The nanobody covered a patch of loops and strands on the C1q-related factor-like protein of Ovalentaria incertae sedis, where exposed hydrophobic side chains lay among polar and charged ones. All structures and binding effects described here were computed, and however plausible, none was measured.

Target sequence: MNFYVAFFTLLFCGLTLAQYTNGTYESEDSQAQSCHPDMCQLMKDFDVMKENQEDMKTRLKNCENHMLKLKKVAPRVVFSAKTNASAAIGPYNKDTILVYGKVITNMGNAYNPDTGIFTAPVTGTYYFTFFYHAGGEQWSHLSLIKNSEIILDSSDHRTADDEADNGGNAVFLQLQRGDLVFVRLRASTHVWGEGYGTSFSGFLLDYD

Starting nanobody: EVQLVESGGGLVQAGGSLRLSCVASGINKFSIGAAWYRQPPGNERDWVATIFDGFAQYADSVKGRFTVSRDNAKNTLYLQMNSLEPEDTATYYCWDPRTRIWGQGTLVTVSS

Computed backbone of the complex, before any changes:
């Protein structure tokens, strides 16, 4: 979108300038009666060039202002975090926010690594992923929550022959400013920690 | 604009108790994920507790001694602090994910 608008803006400015400079413009020169014919034409040409220059200055200023508005993009909102623990997380006796306390990236500071909660700083479309390592004797069950609503689930069950596996899910979400997104670990389930690829990431794709 | 105002701090002897309050204006209730932080003198701000829908999470240093709760009717977040230790001396702040702005906090001093 910004590419397309910037391209048309530059094209429009260039086209308008070309049309203006290609036009024949003459102004009444109060000195025409006192100059030689070749000098009178030169003075007329100079006046046209001066007016063209002033018009180009105005158009350039307008283009610069428009370019500044295009550069006012939404703040970068990007995060990736992984869990602090080096071993199993859970099981707990109740549903728990899974806190990804080790920040890899947190541009815009919308993810809080103390609480595990992402807060949308602007209304827009966001992308989220979460991944986990599952293994051992216990099941893994994570949910992506928006405010109070379960958006996605992902789970993995132990089988007699299954030692370990990775799981996760991803979603594009339309969020309003102030919406909360986090990962919930289901009661009586667990995931493996930092060294096993348990992560939570997201970014602002497009703002309204 | 949203404002958070902390109160209830003061001087207390070791082993004592205090209850801190945080009143919000500009929002009609605290979000899930509202939290308490503290900043010991000369140190960085540390997380203390988070209240989530129906339960709470606590830093290891305060588990079993502190309890976070809220009263939606009064739009107030509480931190009940029991068995206070000199290491709990700090300025305490509340936080809500939607505000992301810190108040002035309330000073708690625990004497030995």

Residues are numbered sequentially along each chain, without an antibody scheme. Initially, the binder's CDR2 lay against target Asp95, Thr96, Ile97 and Phe182, while CDR1 and CDR3 met at target Leu180. Binder Tyr37, in the framework, hydrogen-bonded to target Asn112 and Asp114. Each mutant was made from and compared with the current lead, the best design up to that point.

## Glutamine at position 55

Mutating binder phenylalanine 55 to glutamine was predicted to be very harmful. The CDR2 ring had rested against target Asp95 and Thr96, and with a flexible polar amide in its place, the nanobody could not be positioned reliably. The starting design remained the current lead.

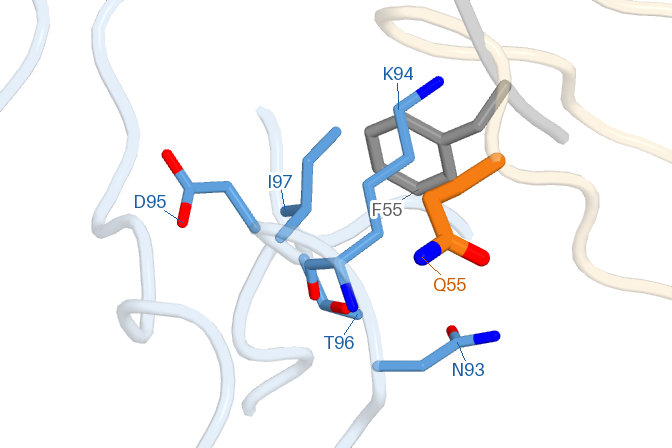
Binder phenylalanine 55 (gray) to glutamine (orange), with target Asn93, Lys94, Asp95, Thr96 and Ile97 in blue. Dashes in these pictures mark polar contacts in a single prediction; only those that persist from model to model count as bonds in the text.

## Leucine at position 32

Changing binder isoleucine 32 to leucine was computed to be roughly neutral. In CDR1, isoleucine had leaned on target Asn147 and Leu180, whereas leucine only grazed Ser148 and Leu180. Binder Phe55 also lost contact with target Thr96. The looser fit appeared tolerable, but the mutation was not kept.

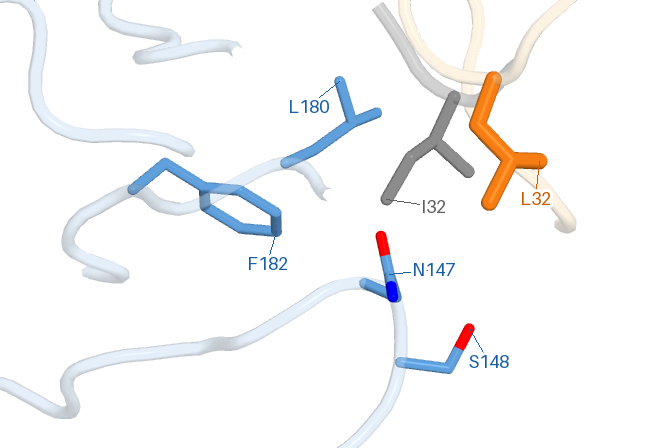
Binder isoleucine 32 to leucine, with target Asn147, Ser148, Leu180 and Phe182.

## Leucine at position 52

The predicted effect of mutating binder phenylalanine 52 to leucine was positive. This CDR2 residue retained its contacts with target Ile97 and Phe182 and added Ile117, while binder Phe55 newly reached target Phe182 and Arg184. A smaller side chain that was still hydrophobic may have let the loop settle closer to this nonpolar patch. The mutant became the current lead.

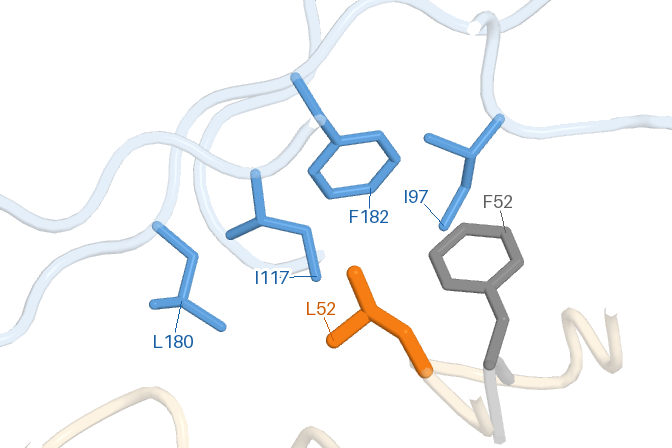
Binder phenylalanine 52 to leucine, with target Ile97, Ile117, Leu180 and Phe182.

## Tryptophan at position 97

Binder proline 97 to tryptophan was expected to hurt greatly. The CDR3 proline had sat against target Leu180, with its backbone hydrogen-bonded to target Thr119. No dependable binding arrangement emerged for the mutant, perhaps because the bulky indole lacked room or the loop needed proline's rigidity.

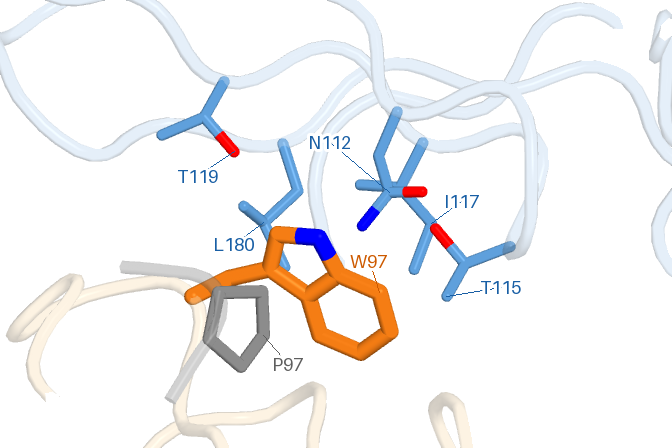
Binder proline 97 to tryptophan, overlaid on the earlier pose, with target Ile117, Thr119 and Leu180.

## Glutamate at position 53

Mutation of binder aspartate 53 to glutamate was computed to be favorable. The CDR2 aspartate had formed a hydrogen bond with target Ser148, which glutamate, equally charged but a methylene longer, merely brushed. The contacts therefore did not explain the gain. Glu53 was carried forward with Leu52 in the current lead.

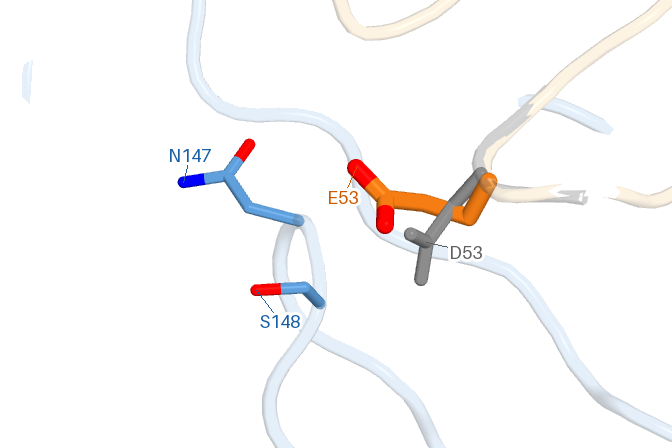
Binder aspartate 53 to glutamate, beside target Asn147 and Ser148.

## Serine at position 35

For binder alanine 35 to serine, the predicted effect was strongly negative. This CDR1 alanine had made only glancing contact with target Thr115, yet the mutant had no well-defined placement. So slight a contact explained little, although an added hydroxyl might have disturbed the nanobody's own packing.

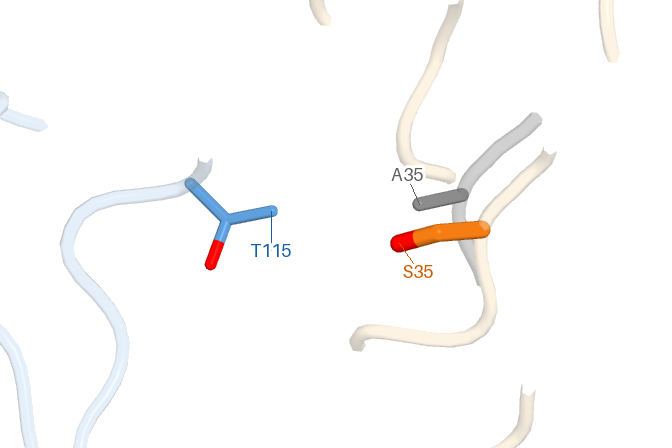
Binder alanine 35 to serine, beside target Thr115.

## Arginine at position 97

Changing binder proline 97 to arginine was computed to be highly unfavorable. Proline had engaged target Thr119 and Leu180, whereas the arginine complex was too uncertain to interpret. Together with the tryptophan result, this suggested that the site accommodated a compact ring better than a large side chain, whether aromatic or charged.

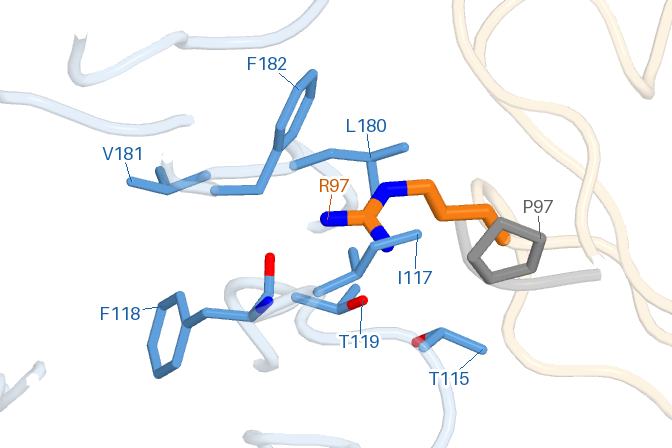
Binder proline 97 to arginine, overlaid on the earlier pose, with target Ile117, Thr119, Leu180 and Phe182.

## Phenylalanine at position 52

Reverting binder leucine 52 to phenylalanine, with Glu53 now present, was predicted to be very harmful. The ring kept leucine's contacts with target Ile97 and Phe182 and also reached Leu180. Touching more of the patch evidently did not ensure a better fit, and leucine was preferred with either acidic residue at binder position 53.

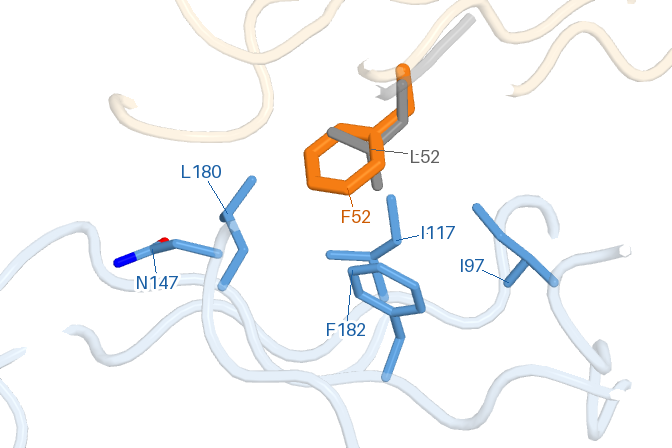
Binder leucine 52 to phenylalanine, with target Ile97, Ile117, Leu180 and Phe182.

## Phenylalanine at position 57

A large negative effect was predicted for binder glutamine 57 to phenylalanine. The CDR2 glutamine had lain along target Thr96 and Ile97 and hydrogen-bonded to the Ile97 backbone. A phenyl ring adds bulk and cannot form that bond, which may be why the mutant found no convincing position.

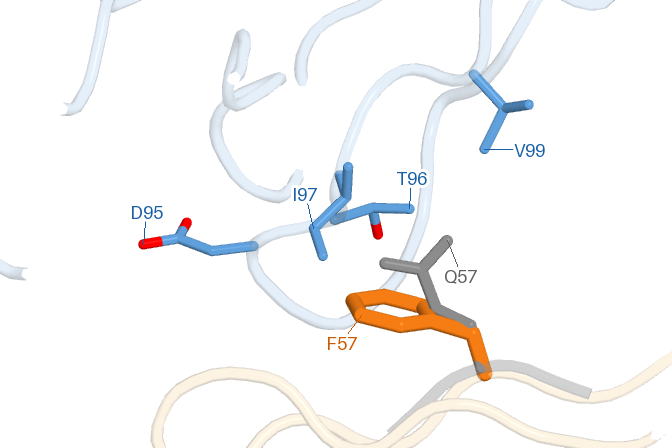
Binder glutamine 57 to phenylalanine, overlaid on the earlier pose, with target Asp95, Thr96, Ile97 and Val99.

## Alanine at position 57

Shortening binder glutamine 57 to alanine was expected to hurt severely. A methyl group could offer little of glutamine's contact with target Thr96 and Ile97, and the modelled complex was unreliable. Since large and small nonpolar replacements both fared badly, loss of the amide's hydrogen bond was a likelier common cause than crowding.

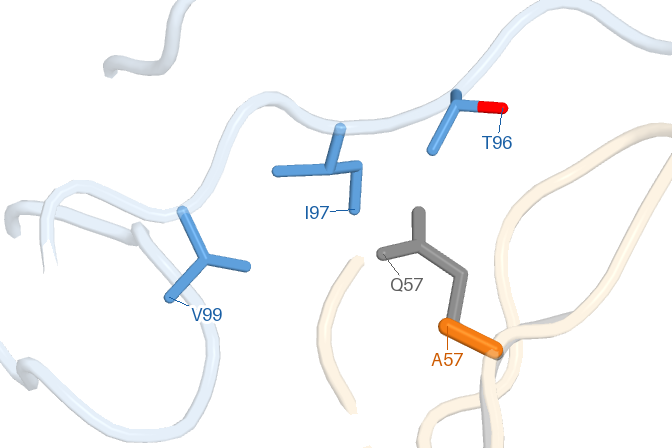
Binder glutamine 57 to alanine, overlaid on the earlier pose, with target Thr96, Ile97 and Val99.

## Tyrosine at position 100

Binder arginine 100 to tyrosine was predicted to be harmless, with no clear benefit. The CDR3 arginine had hydrogen-bonded to the backbone of target Asn109 and rested on Thr119. Tyrosine lay against target Ala110 and Thr119 and bonded to the Thr119 backbone instead. The new interactions seemed to offset those lost, and the current lead kept arginine.

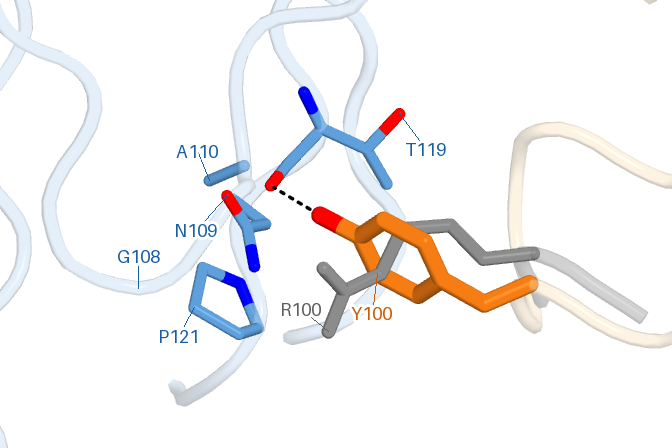
Binder arginine 100 to tyrosine, with target Asn109, Ala110, Thr119 and Pro121.

## Valine at position 52

Mutating binder leucine 52 to valine was computed to be strongly unfavorable. Valine still met target Ile97 and Phe182 and added Ile117, but binder Phe55 lost target Phe182, and binder Arg100 lost target Thr119. The shorter, beta-branched residue may have reached the patch only by shifting other parts of the interface. With phenylalanine also disfavored, the site appeared to select for shape as well as hydrophobicity.

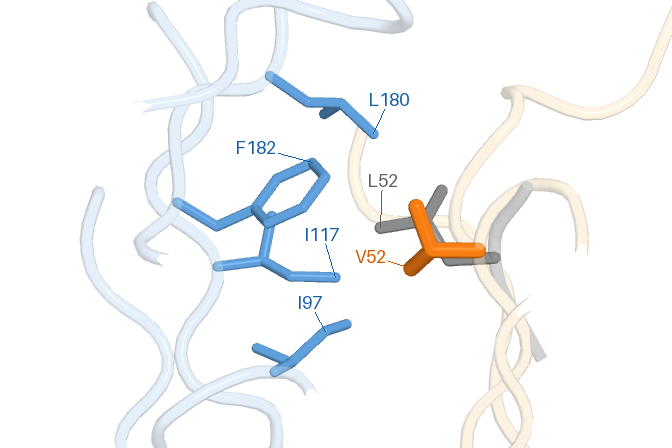
Binder leucine 52 to valine, with target Ile97, Ile117, Leu180 and Phe182.

## Glutamine at position 55 revisited

In the background of Leu52 and Glu53, binder phenylalanine 55 to glutamine again had a strongly negative predicted effect. The ring had by now spanned target Asp95, Thr96, Ile97, Phe182 and Arg184, and without it no trustworthy complex was obtained. The retained mutations had apparently not made it dispensable.

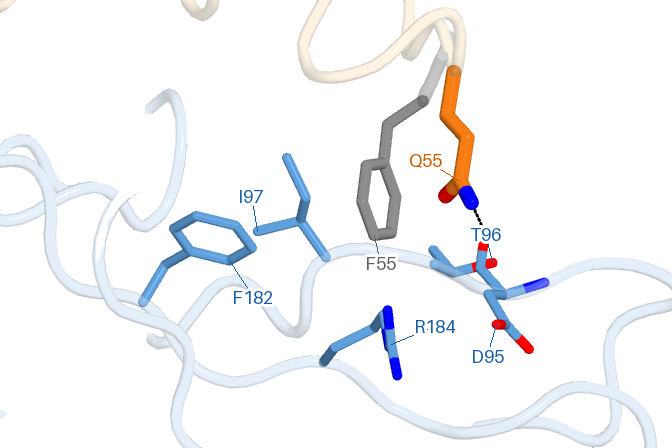
Binder phenylalanine 55 to glutamine, with target Asp95, Thr96, Ile97, Phe182 and Arg184.

## Isoleucine at position 55

Changing binder phenylalanine 55 to isoleucine was expected to hurt substantially. Isoleucine preserved contact with target Asp95 and Ile97 but not with Thr96, Phe182 or Arg184, and binder Gln57 also parted from target Thr96. Hydrophobicity alone seemed insufficient, probably because a branched aliphatic group lacks the ring's reach and flat face.

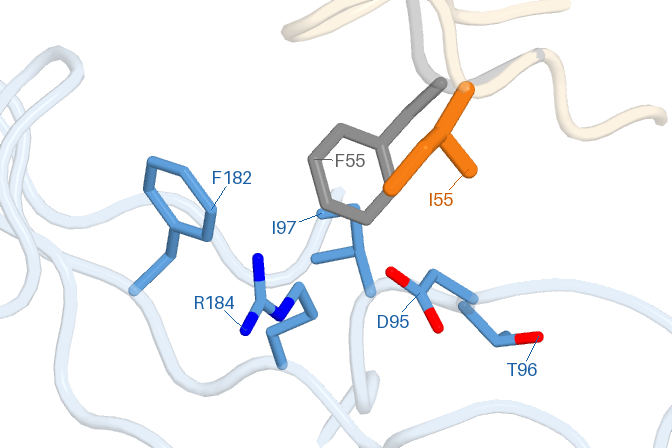
Binder phenylalanine 55 to isoleucine, with target Asp95, Thr96, Ile97, Phe182 and Arg184.

## Serine at position 98

Binder arginine 98 to serine was predicted to be highly harmful. The CDR3 arginine had lain against target Gly178, and the mutant could not be placed with any certainty. Glycine leaves its backbone accessible to a long side chain, so serine may have been too short, although length and charge were not tested separately.

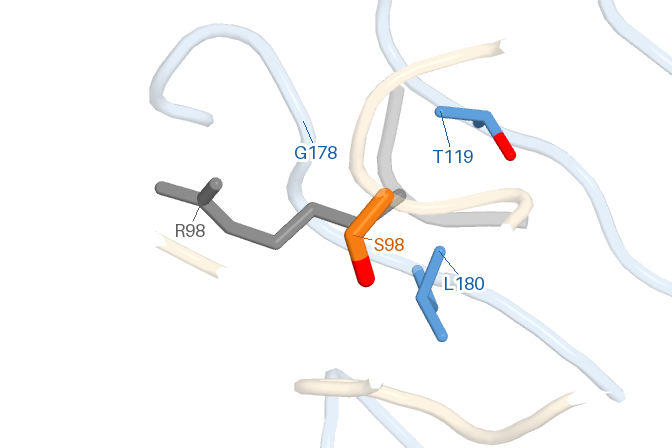
Binder arginine 98 to serine, overlaid on the earlier pose, with target Thr119, Gly178 and Leu180.

## Tryptophan at position 55

Enlarging binder phenylalanine 55 to tryptophan was computed to be very unfavorable. The indole kept target Asp95 and Thr96 and gained Lys94, but gave up Ile97, Phe182 and Arg184. At target Thr119, binder Pro97 lost its hydrogen bond, while binder Arg100 exchanged packing for a bond to the target backbone. The larger ring seemed unable to occupy phenylalanine's place on the hydrophobic patch.

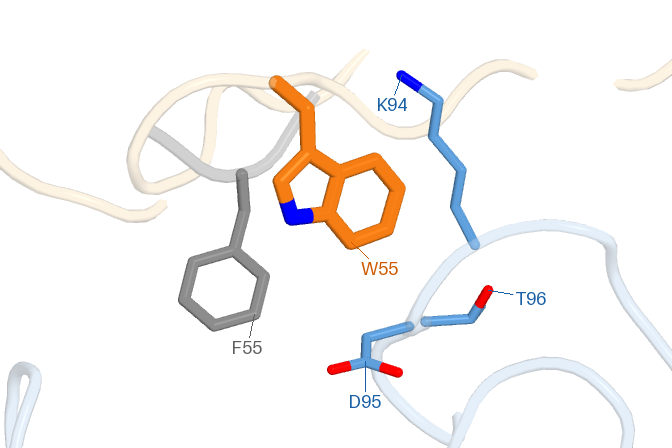
Binder phenylalanine 55 to tryptophan, with the earlier binder overlaid on the new pose beside target Lys94, Asp95 and Thr96.

## Serine at position 55

The predicted effect of binder phenylalanine 55 to serine was severely negative. The mutant's position on the target was unresolved, presumably because a small polar residue could not bridge from the target's Asp95 loop to Phe182 and Arg184 as the ring had.

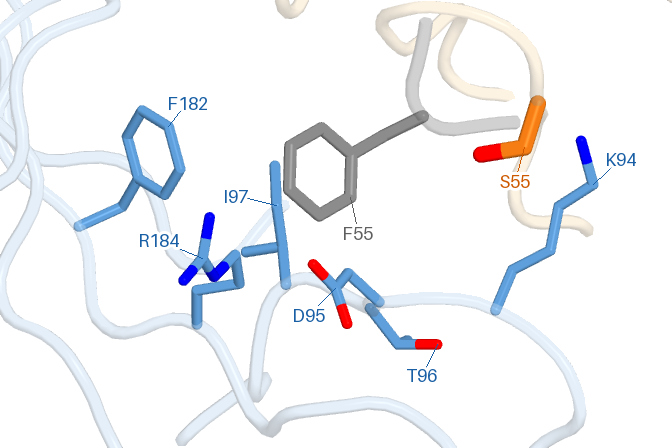
Binder phenylalanine 55 to serine, with target Asp95, Thr96, Ile97, Phe182 and Arg184.

## The resulting design and the target's preferences

The best design combined phenylalanine 52 to leucine with aspartate 53 to glutamate, both in the binder's CDR2. Together they were computed to be highly favorable relative to the start, and the interface was modelled with confidence.

Final nanobody: EVQLVESGGGLVQAGGSLRLSCVASGINKFSIGAAWYRQPPGNERDWVATILEGFAQYADSVKGRFTVSRDNAKNTLYLQMNSLEPEDTATYYCWDPRTRIWGQGTLVTVSS

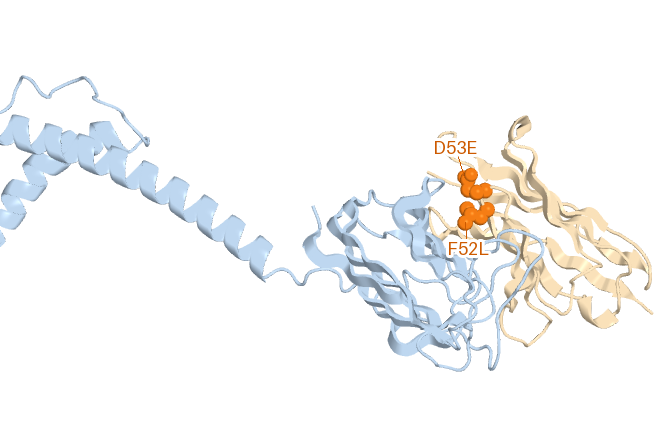
The final complex, with the target in pale blue, the binder in pale orange and side chains that differ from the start as orange spheres.

The predictions favored a binder that covered target Ile97, Leu180 and Phe182 with closely fitted nonpolar side chains and made hydrogen bonds around them. In CDR2, this meant leucine at 52, a phenyl ring at 55 and a glutamine at 57 able to bond to the target backbone. Glutamate was preferred to aspartate at 53 for reasons that remained unclear. In CDR3, the predictions favored compact Pro97 against target Leu180 and long Arg98 over target Gly178. Binder Tyr37, Trp47 and Trp95 covered target Asn112 and Asp114, but their importance was not tested.

Binder position 32 tolerated leucine and position 100 tolerated tyrosine, neither with a clear gain. The changes to avoid in the binder, according to the predictions, were serine at 35 or 98, large side chains at 97, nonpolar replacements at 57, phenylalanine or valine at 52, and polar, aliphatic or larger aromatic substitutes for Phe55.